# Mutating a nanobody against a Streptomycetaceae CSD protein

The target was a CSD domain-containing protein from Streptomycetaceae.

Target sequence: METGTVRWFDTRHAYGYIAPDDGGPDVAVYYDSVLAPEDDRFLHQGQRVQYDSTVQEFRPVAEHVRPLTL

Starting nanobody, numbered sequentially: QVQLVESGGGLVQPGGSLRLSCAASGFTFSSGRRTIMGWFRQAPGQGLEAVAAILLSSSSTYYADSVKGRFTISRDNSKNTLYLQMNSLRAEDTAVYYCAANGWNTNSGYGEFDYWGQGTLVTVSS

A model of the two together, with the target as the first chain:
Amino acid sequence: METGTVRWFDTRHAYGYIAPDDGGPDVAVYYDSVLAPEDDRFLHQGQRVQYDSTVQEFRPVAEHVRPLTL
Amino acid sequence: QVQLVESGGGLVQPGGSLRLSCAASGFTFSSGRRTIMGWFRQAPGQGLEAVAAILLSSSSTYYADSVKGRFTISRDNSKNTLYLQMNSLRAEDTAVYYCAANGWNTNSGYGEFDYWGQGTLVTVSS
């Protein structure tokens, strides 16, 4: 389980990047991996999230992405 | 500096098995960093093909469709070594196999592989 801050999110293509709290390369995040009601799955710059890192197509990708309320 | 050294290649009959090793130095597998390591291969006259990857921080794995169910990527943190177990080998698996790791100096969030070994030859004779 990891935490980070959304660097940006492209609502047209439904994906973005998370800057991990512990440093290192940004982690891709996709709309379908956000654990929220559909109208709340579009993340925004500066949003705090909790997530799991996986590898997909030889790059890091976030899964089980939860917006943090605090 | 980061070094990756592959070993374990050789000649094997179709249907056989082989285990490749990649000894890493210059970083530690157990550091908790989101380092991706992978195996790539290049058959004679072909381009480079991605085979398998592992995310060292979580042990999440990814496999190319051509090797799913036959190859297993794994690692041993105490030996700082990556493995590729290759089972049910076929003639089309003949290639030079390379171990690779993504860089620690990229800020793009894209998995670029900056560190590569010299390769180890696997020949599957028909």

Every structure and every effect on binding described here was predicted computationally rather than measured.

## 1. R34H, W104G and F113Y

With R34H, W104G and F113Y introduced, predicted affinity rose, and this candidate became the reference. In CDR1, H34 traded arginine's salt bridges to target E2 and D22 for a hydrogen bond to E2. In CDR3, G104 replaced a tryptophan lacking stable contacts, while Y113 hydrogen-bonded to the backbone of target F58. Any of the three may have helped.

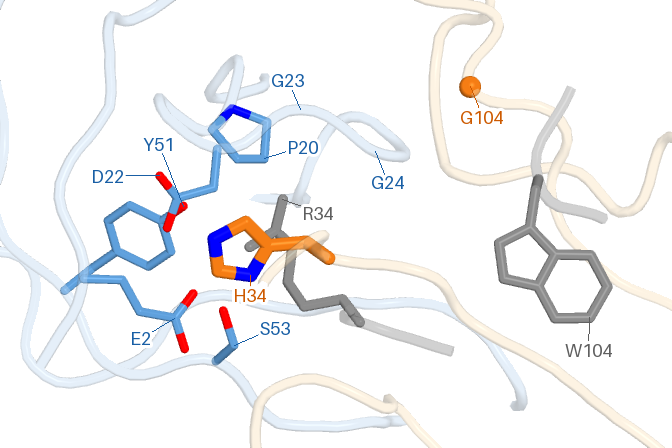
R34H and W104G near target E2, D22 and G24, with old side chains gray, new ones orange and target residues blue. Dashes in these pictures mark polar contacts in a single prediction; the description keeps to bonds found in a majority of the models.

## 2. I36E, S57K and S108K

With I36E, S57K and S108K in place, the nanobody was expected to bind far worse. It could not be reliably positioned on the target. Both serines had been peripheral, whereas I36 had rested against target V55, R59 and P60, so putting a charge in that partly nonpolar patch may have been costly.

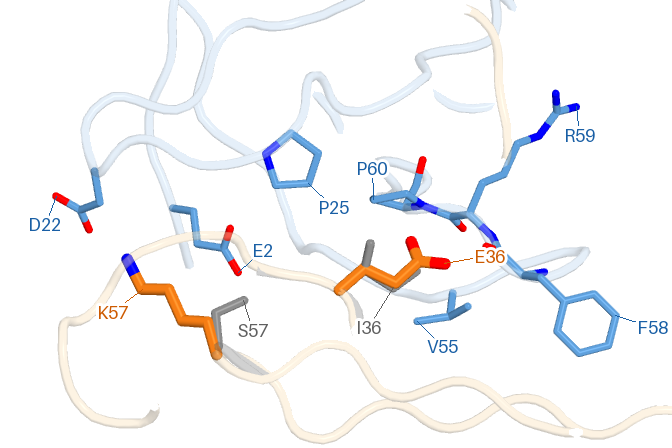
I36E and S57K, overlaid on the earlier pose, with target E2, V55, R59 and P60.

## 3. G32S and G103T

For G32S and G103T, computed binding was stronger, and both were carried forward. Neither new side chain made much contact, but binder R33 gained salt bridges to target E2 and D22, while binder H34 and S58 lost hydrogen bonds. Replacing flexible glycines may have reshaped the loops.

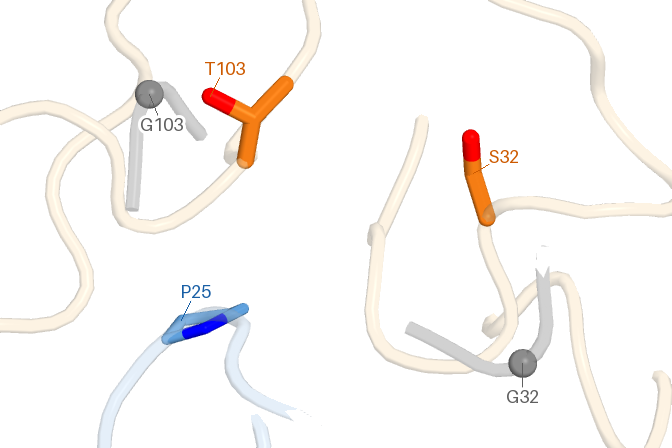
G103T and G32S with target P25.

## 4. I36V, S60G and Y62P

Our calculations indicated that I36V, S60G and Y62P strongly disfavored complex formation. No dependable binding arrangement emerged. In the reference's CDR2, S60 had hydrogen-bonded to the backbone of target V55, and Y62 had covered target V55 through F58. The mutations probably cost packing and may have distorted the nanobody's backbone.

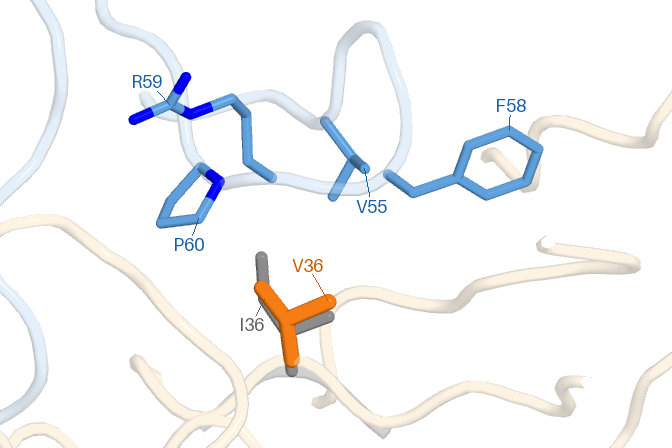
I36V beside target V55, F58, R59 and P60.

## 5. H34W, T61L and Y62W

With H34W, T61L and Y62W introduced, predicted affinity fell sharply, and the nanobody's placement became uncertain. Binder T61 had only grazed the target, but H34 and Y62 had both fitted against it, perhaps leaving too little room for tryptophan at one or both sites.

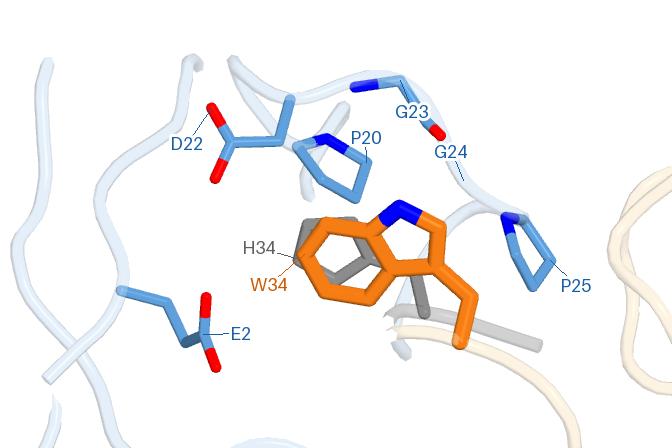
H34W beside target E2, P20, D22 and G23.

## 6. H34R, L56V and N102P

Carrying H34R, L56V and N102P, the nanobody was expected to bind much more weakly. Binder N102 had lain against target P25, while binder L56 had made no lasting contact. Proline could have bent CDR3 unfavorably, but without a trustworthy complex the cause stayed open.

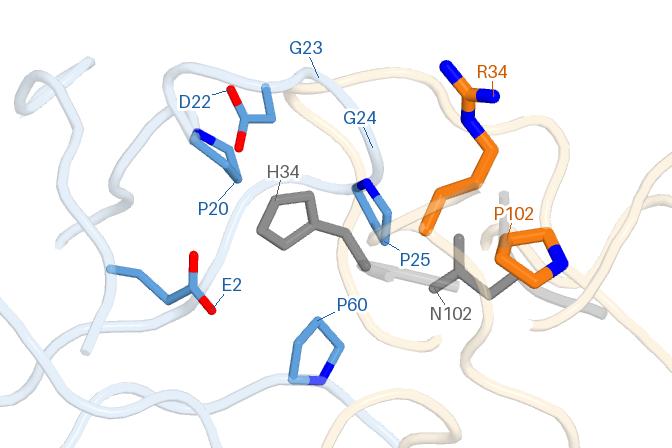
H34R and N102P, overlaid on the earlier pose, with target E2, D22, P25 and P60.

## 7. G104D and G109V

For G104D and G109V, modelled binding was weaker. D104 still skimmed target G24, V109 lost a faint contact with target D26, and binder H34 regained its hydrogen bond to target E2. These small shifts explained little, though the acidic surface nearby may have repelled aspartate.

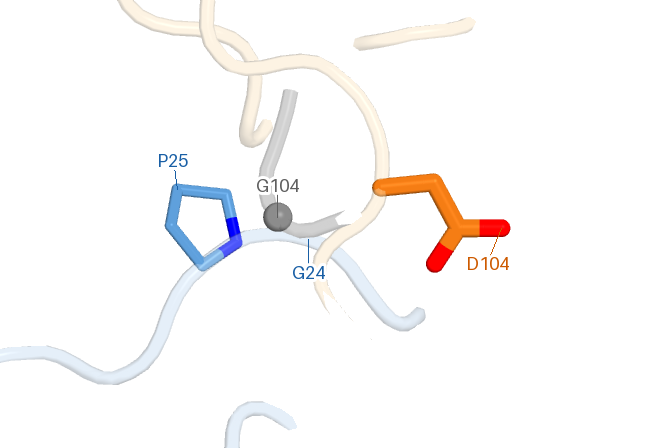
G104D beside target G24 and P25.

## 8. H34V and Y62H

Our calculations indicated that H34V and Y62H disfavored binding. V34 made no stable contact, and its neighbor R33 lost both salt bridges to target E2 and D22. The smaller ring of H62 no longer reached target Q56. Losses at either site could have been responsible.

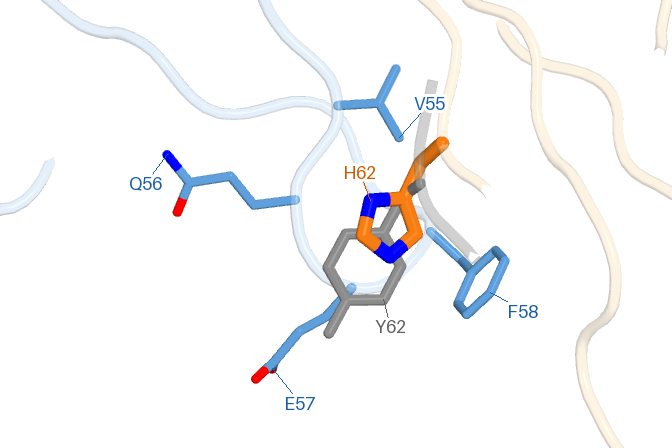
Y62H beside target V55, Q56, E57 and F58.

## 9. N102L

With N102L introduced, predicted affinity rose substantially, making this candidate the reference. Like asparagine, leucine sat against target P25, but its nonpolar side chain probably suited the proline ring better. It may also have settled CDR3, since binder Y110 gained contacts with target A28 and R59 and a hydrogen bond to the backbone of target P60.

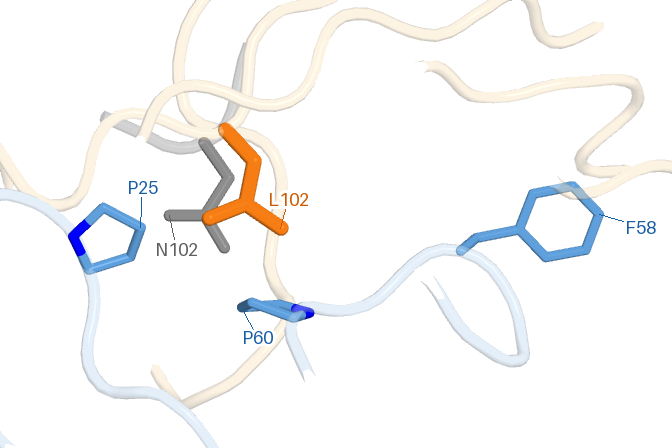
N102L with target P25, F58 and P60.

## 10. R33W, G104F and G111Y

With R33W, G104F and G111Y in place, the nanobody was expected to bind far worse. W33 touched target D22 but could not replace arginine's salt bridges, and F104 made little contact. Y111 reached target Y17, D26, R59 and P60, possibly crowding its neighbors: binder Y110 lost target Y17 and D26, and binder L102 lost target P25.

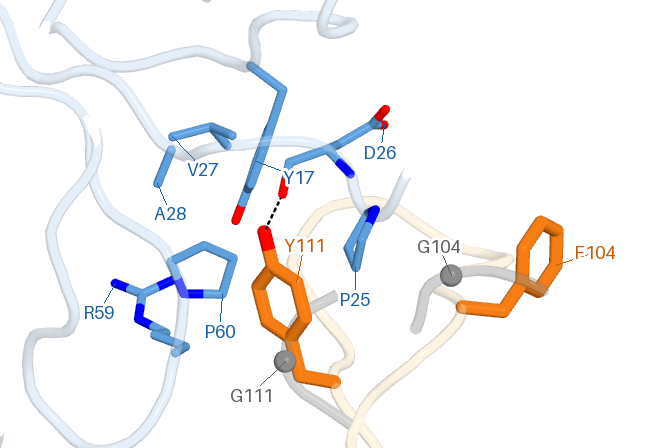
G111Y and G104F with target Y17, P25, D26, R59 and P60.

## 11. Y110F

For Y110F, computed binding was weaker. Phenylalanine stayed against target Y17 and D26 but lost A28, R59 and P60, including the backbone hydrogen bond. Because only a hydroxyl had been removed, that group probably anchored the ring across the wider patch.

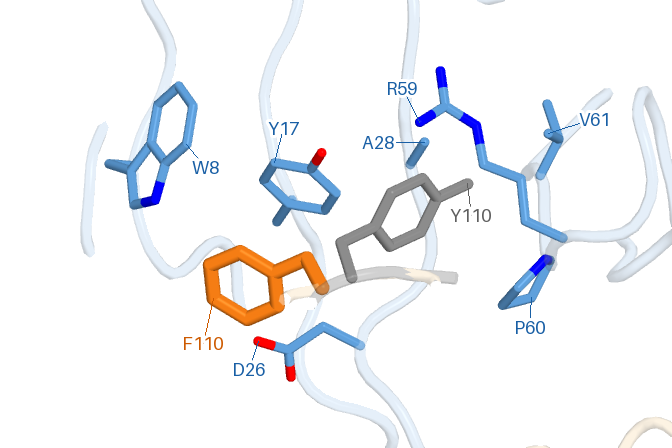
Y110F with target Y17, D26, A28, R59 and P60.

## 12. G104F and Y110V

Our calculations indicated that G104F and Y110V heavily disfavored the complex. F104 found no stable partner, and V110 merely brushed target Y17 and R59. Losing tyrosine's ring and hydroxyl was the likelier cause, although G104F was never tested alone.

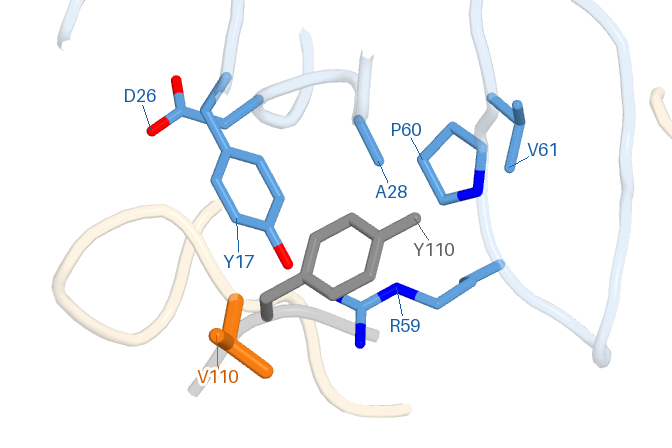
Y110V with target Y17, D26, A28, R59 and P60.

## 13. S60I

With S60I introduced, predicted affinity held about steady, and the reference kept its serine. Isoleucine preserved the contact with target T54 but lost the hydrogen bond to the backbone of V55. That bond was apparently dispensable, or the larger side chain made up for it.

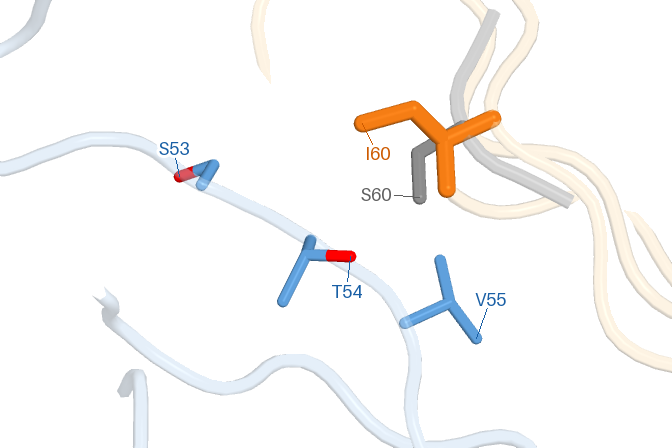
S60I beside target S53, T54 and V55.

## 14. L55H

Carrying L55H, the nanobody was expected to bind about as well as the reference, and the mutation was not kept. Histidine gave up leucine's contact with target T54 and added a hydrogen bond to S53. Binder H34 and S58 also gained hydrogen bonds, to no evident benefit, perhaps because polar groups must shed water to pair up.

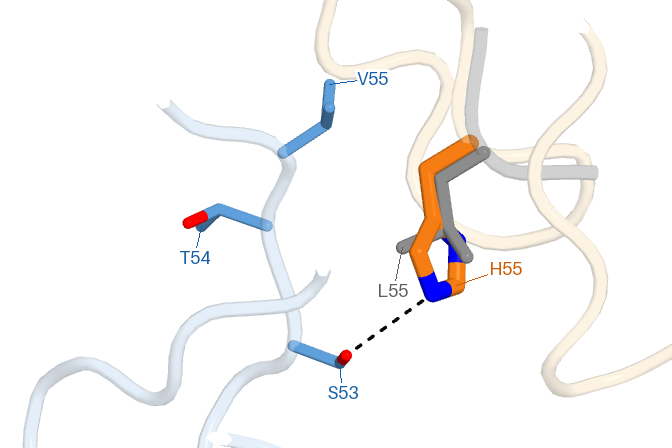
L55H beside target S53, T54 and V55.

## 15. S60T, Y62R and Y110W

For S60T, Y62R and Y110W, modelled binding was far weaker. T60 kept only faint contacts. R62 hydrogen-bonded to target T54 and V55 but abandoned Q56 through F58. W110 reached target W8 while losing A28, R59 and P60. Neither tyrosine's footprint survived intact, which probably outweighed the gains.

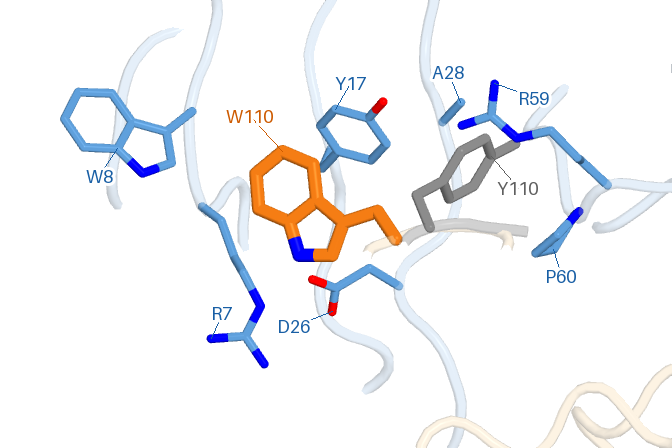
Y110W with target W8, Y17, D26, A28, R59 and P60.

## 16. H34R and T103S

Our calculations indicated that H34R and T103S strongly disfavored binding. S103, like threonine, only skimmed target G24 and P25. R34 formed salt bridges with target E2 and D22, but binder R33 lost its bridge to E2, and binder Y110 slipped off target A28 and R59. The adjacent arginines may have competed, though the contacts did not clearly explain so large a drop.

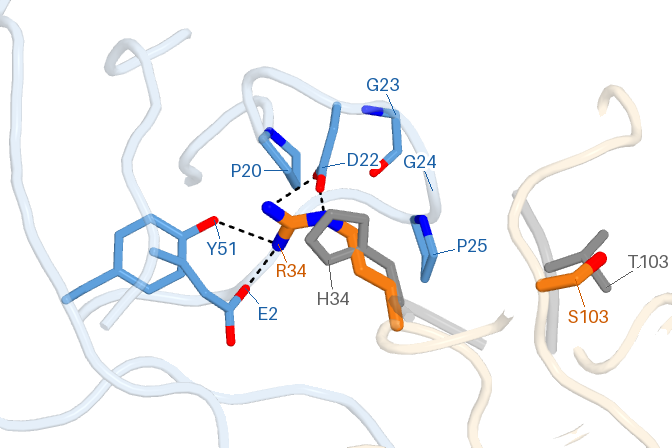
H34R and T103S with target E2, D22, G24 and P25.

## The final design

Candidate 9 was the best overall, with far stronger predicted binding than the starting nanobody. It carried G32S, R34H, N102L, G103T, W104G and F113Y.

Final sequence: QVQLVESGGGLVQPGGSLRLSCAASGFTFSSSRHTIMGWFRQAPGQGLEAVAAILLSSSSTYYADSVKGRFTISRDNSKNTLYLQMNSLRAEDTAVYYCAALTGNTNSGYGEYDYWGQGTLVTVSS

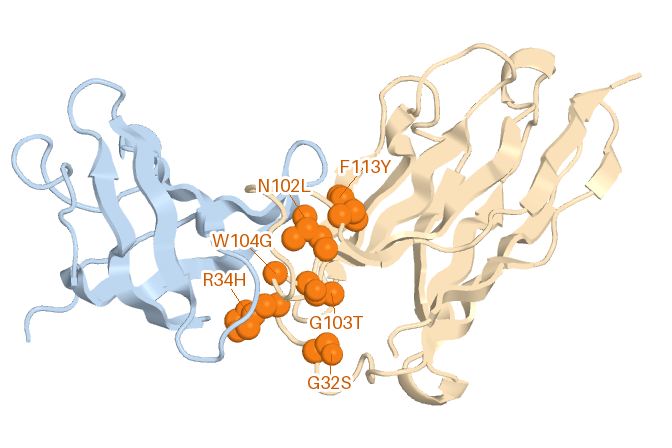
The final complex, with the target pale blue, the binder pale orange and side chains that differ from the start as orange spheres.

## What this target wants from a binder

The clearest lessons came from single mutations in CDR3. The predictions favored nonpolar leucine at binder position 102, against target P25, and tyrosine at 110, whose ring and hydroxyl could engage both target Y17 and the backbone of P60. Positions 55 and 60 were more forgiving, tolerating histidine and isoleucine respectively.

Combined mutations gave less certain guidance. They favored a positive R33 facing target E2 and D22, with histidine beside it at 34. Along target V55 through P60, they favored hydrophobic I36 and aromatic Y62 and Y113, with the untested binder A50 and A53 also meeting target F58.

The predictions argued against charge at binder position 36, proline at 62 or 102, bulky or acidic residues at 104, and any new contact gained at the expense of R33, Y62, L102 or Y110.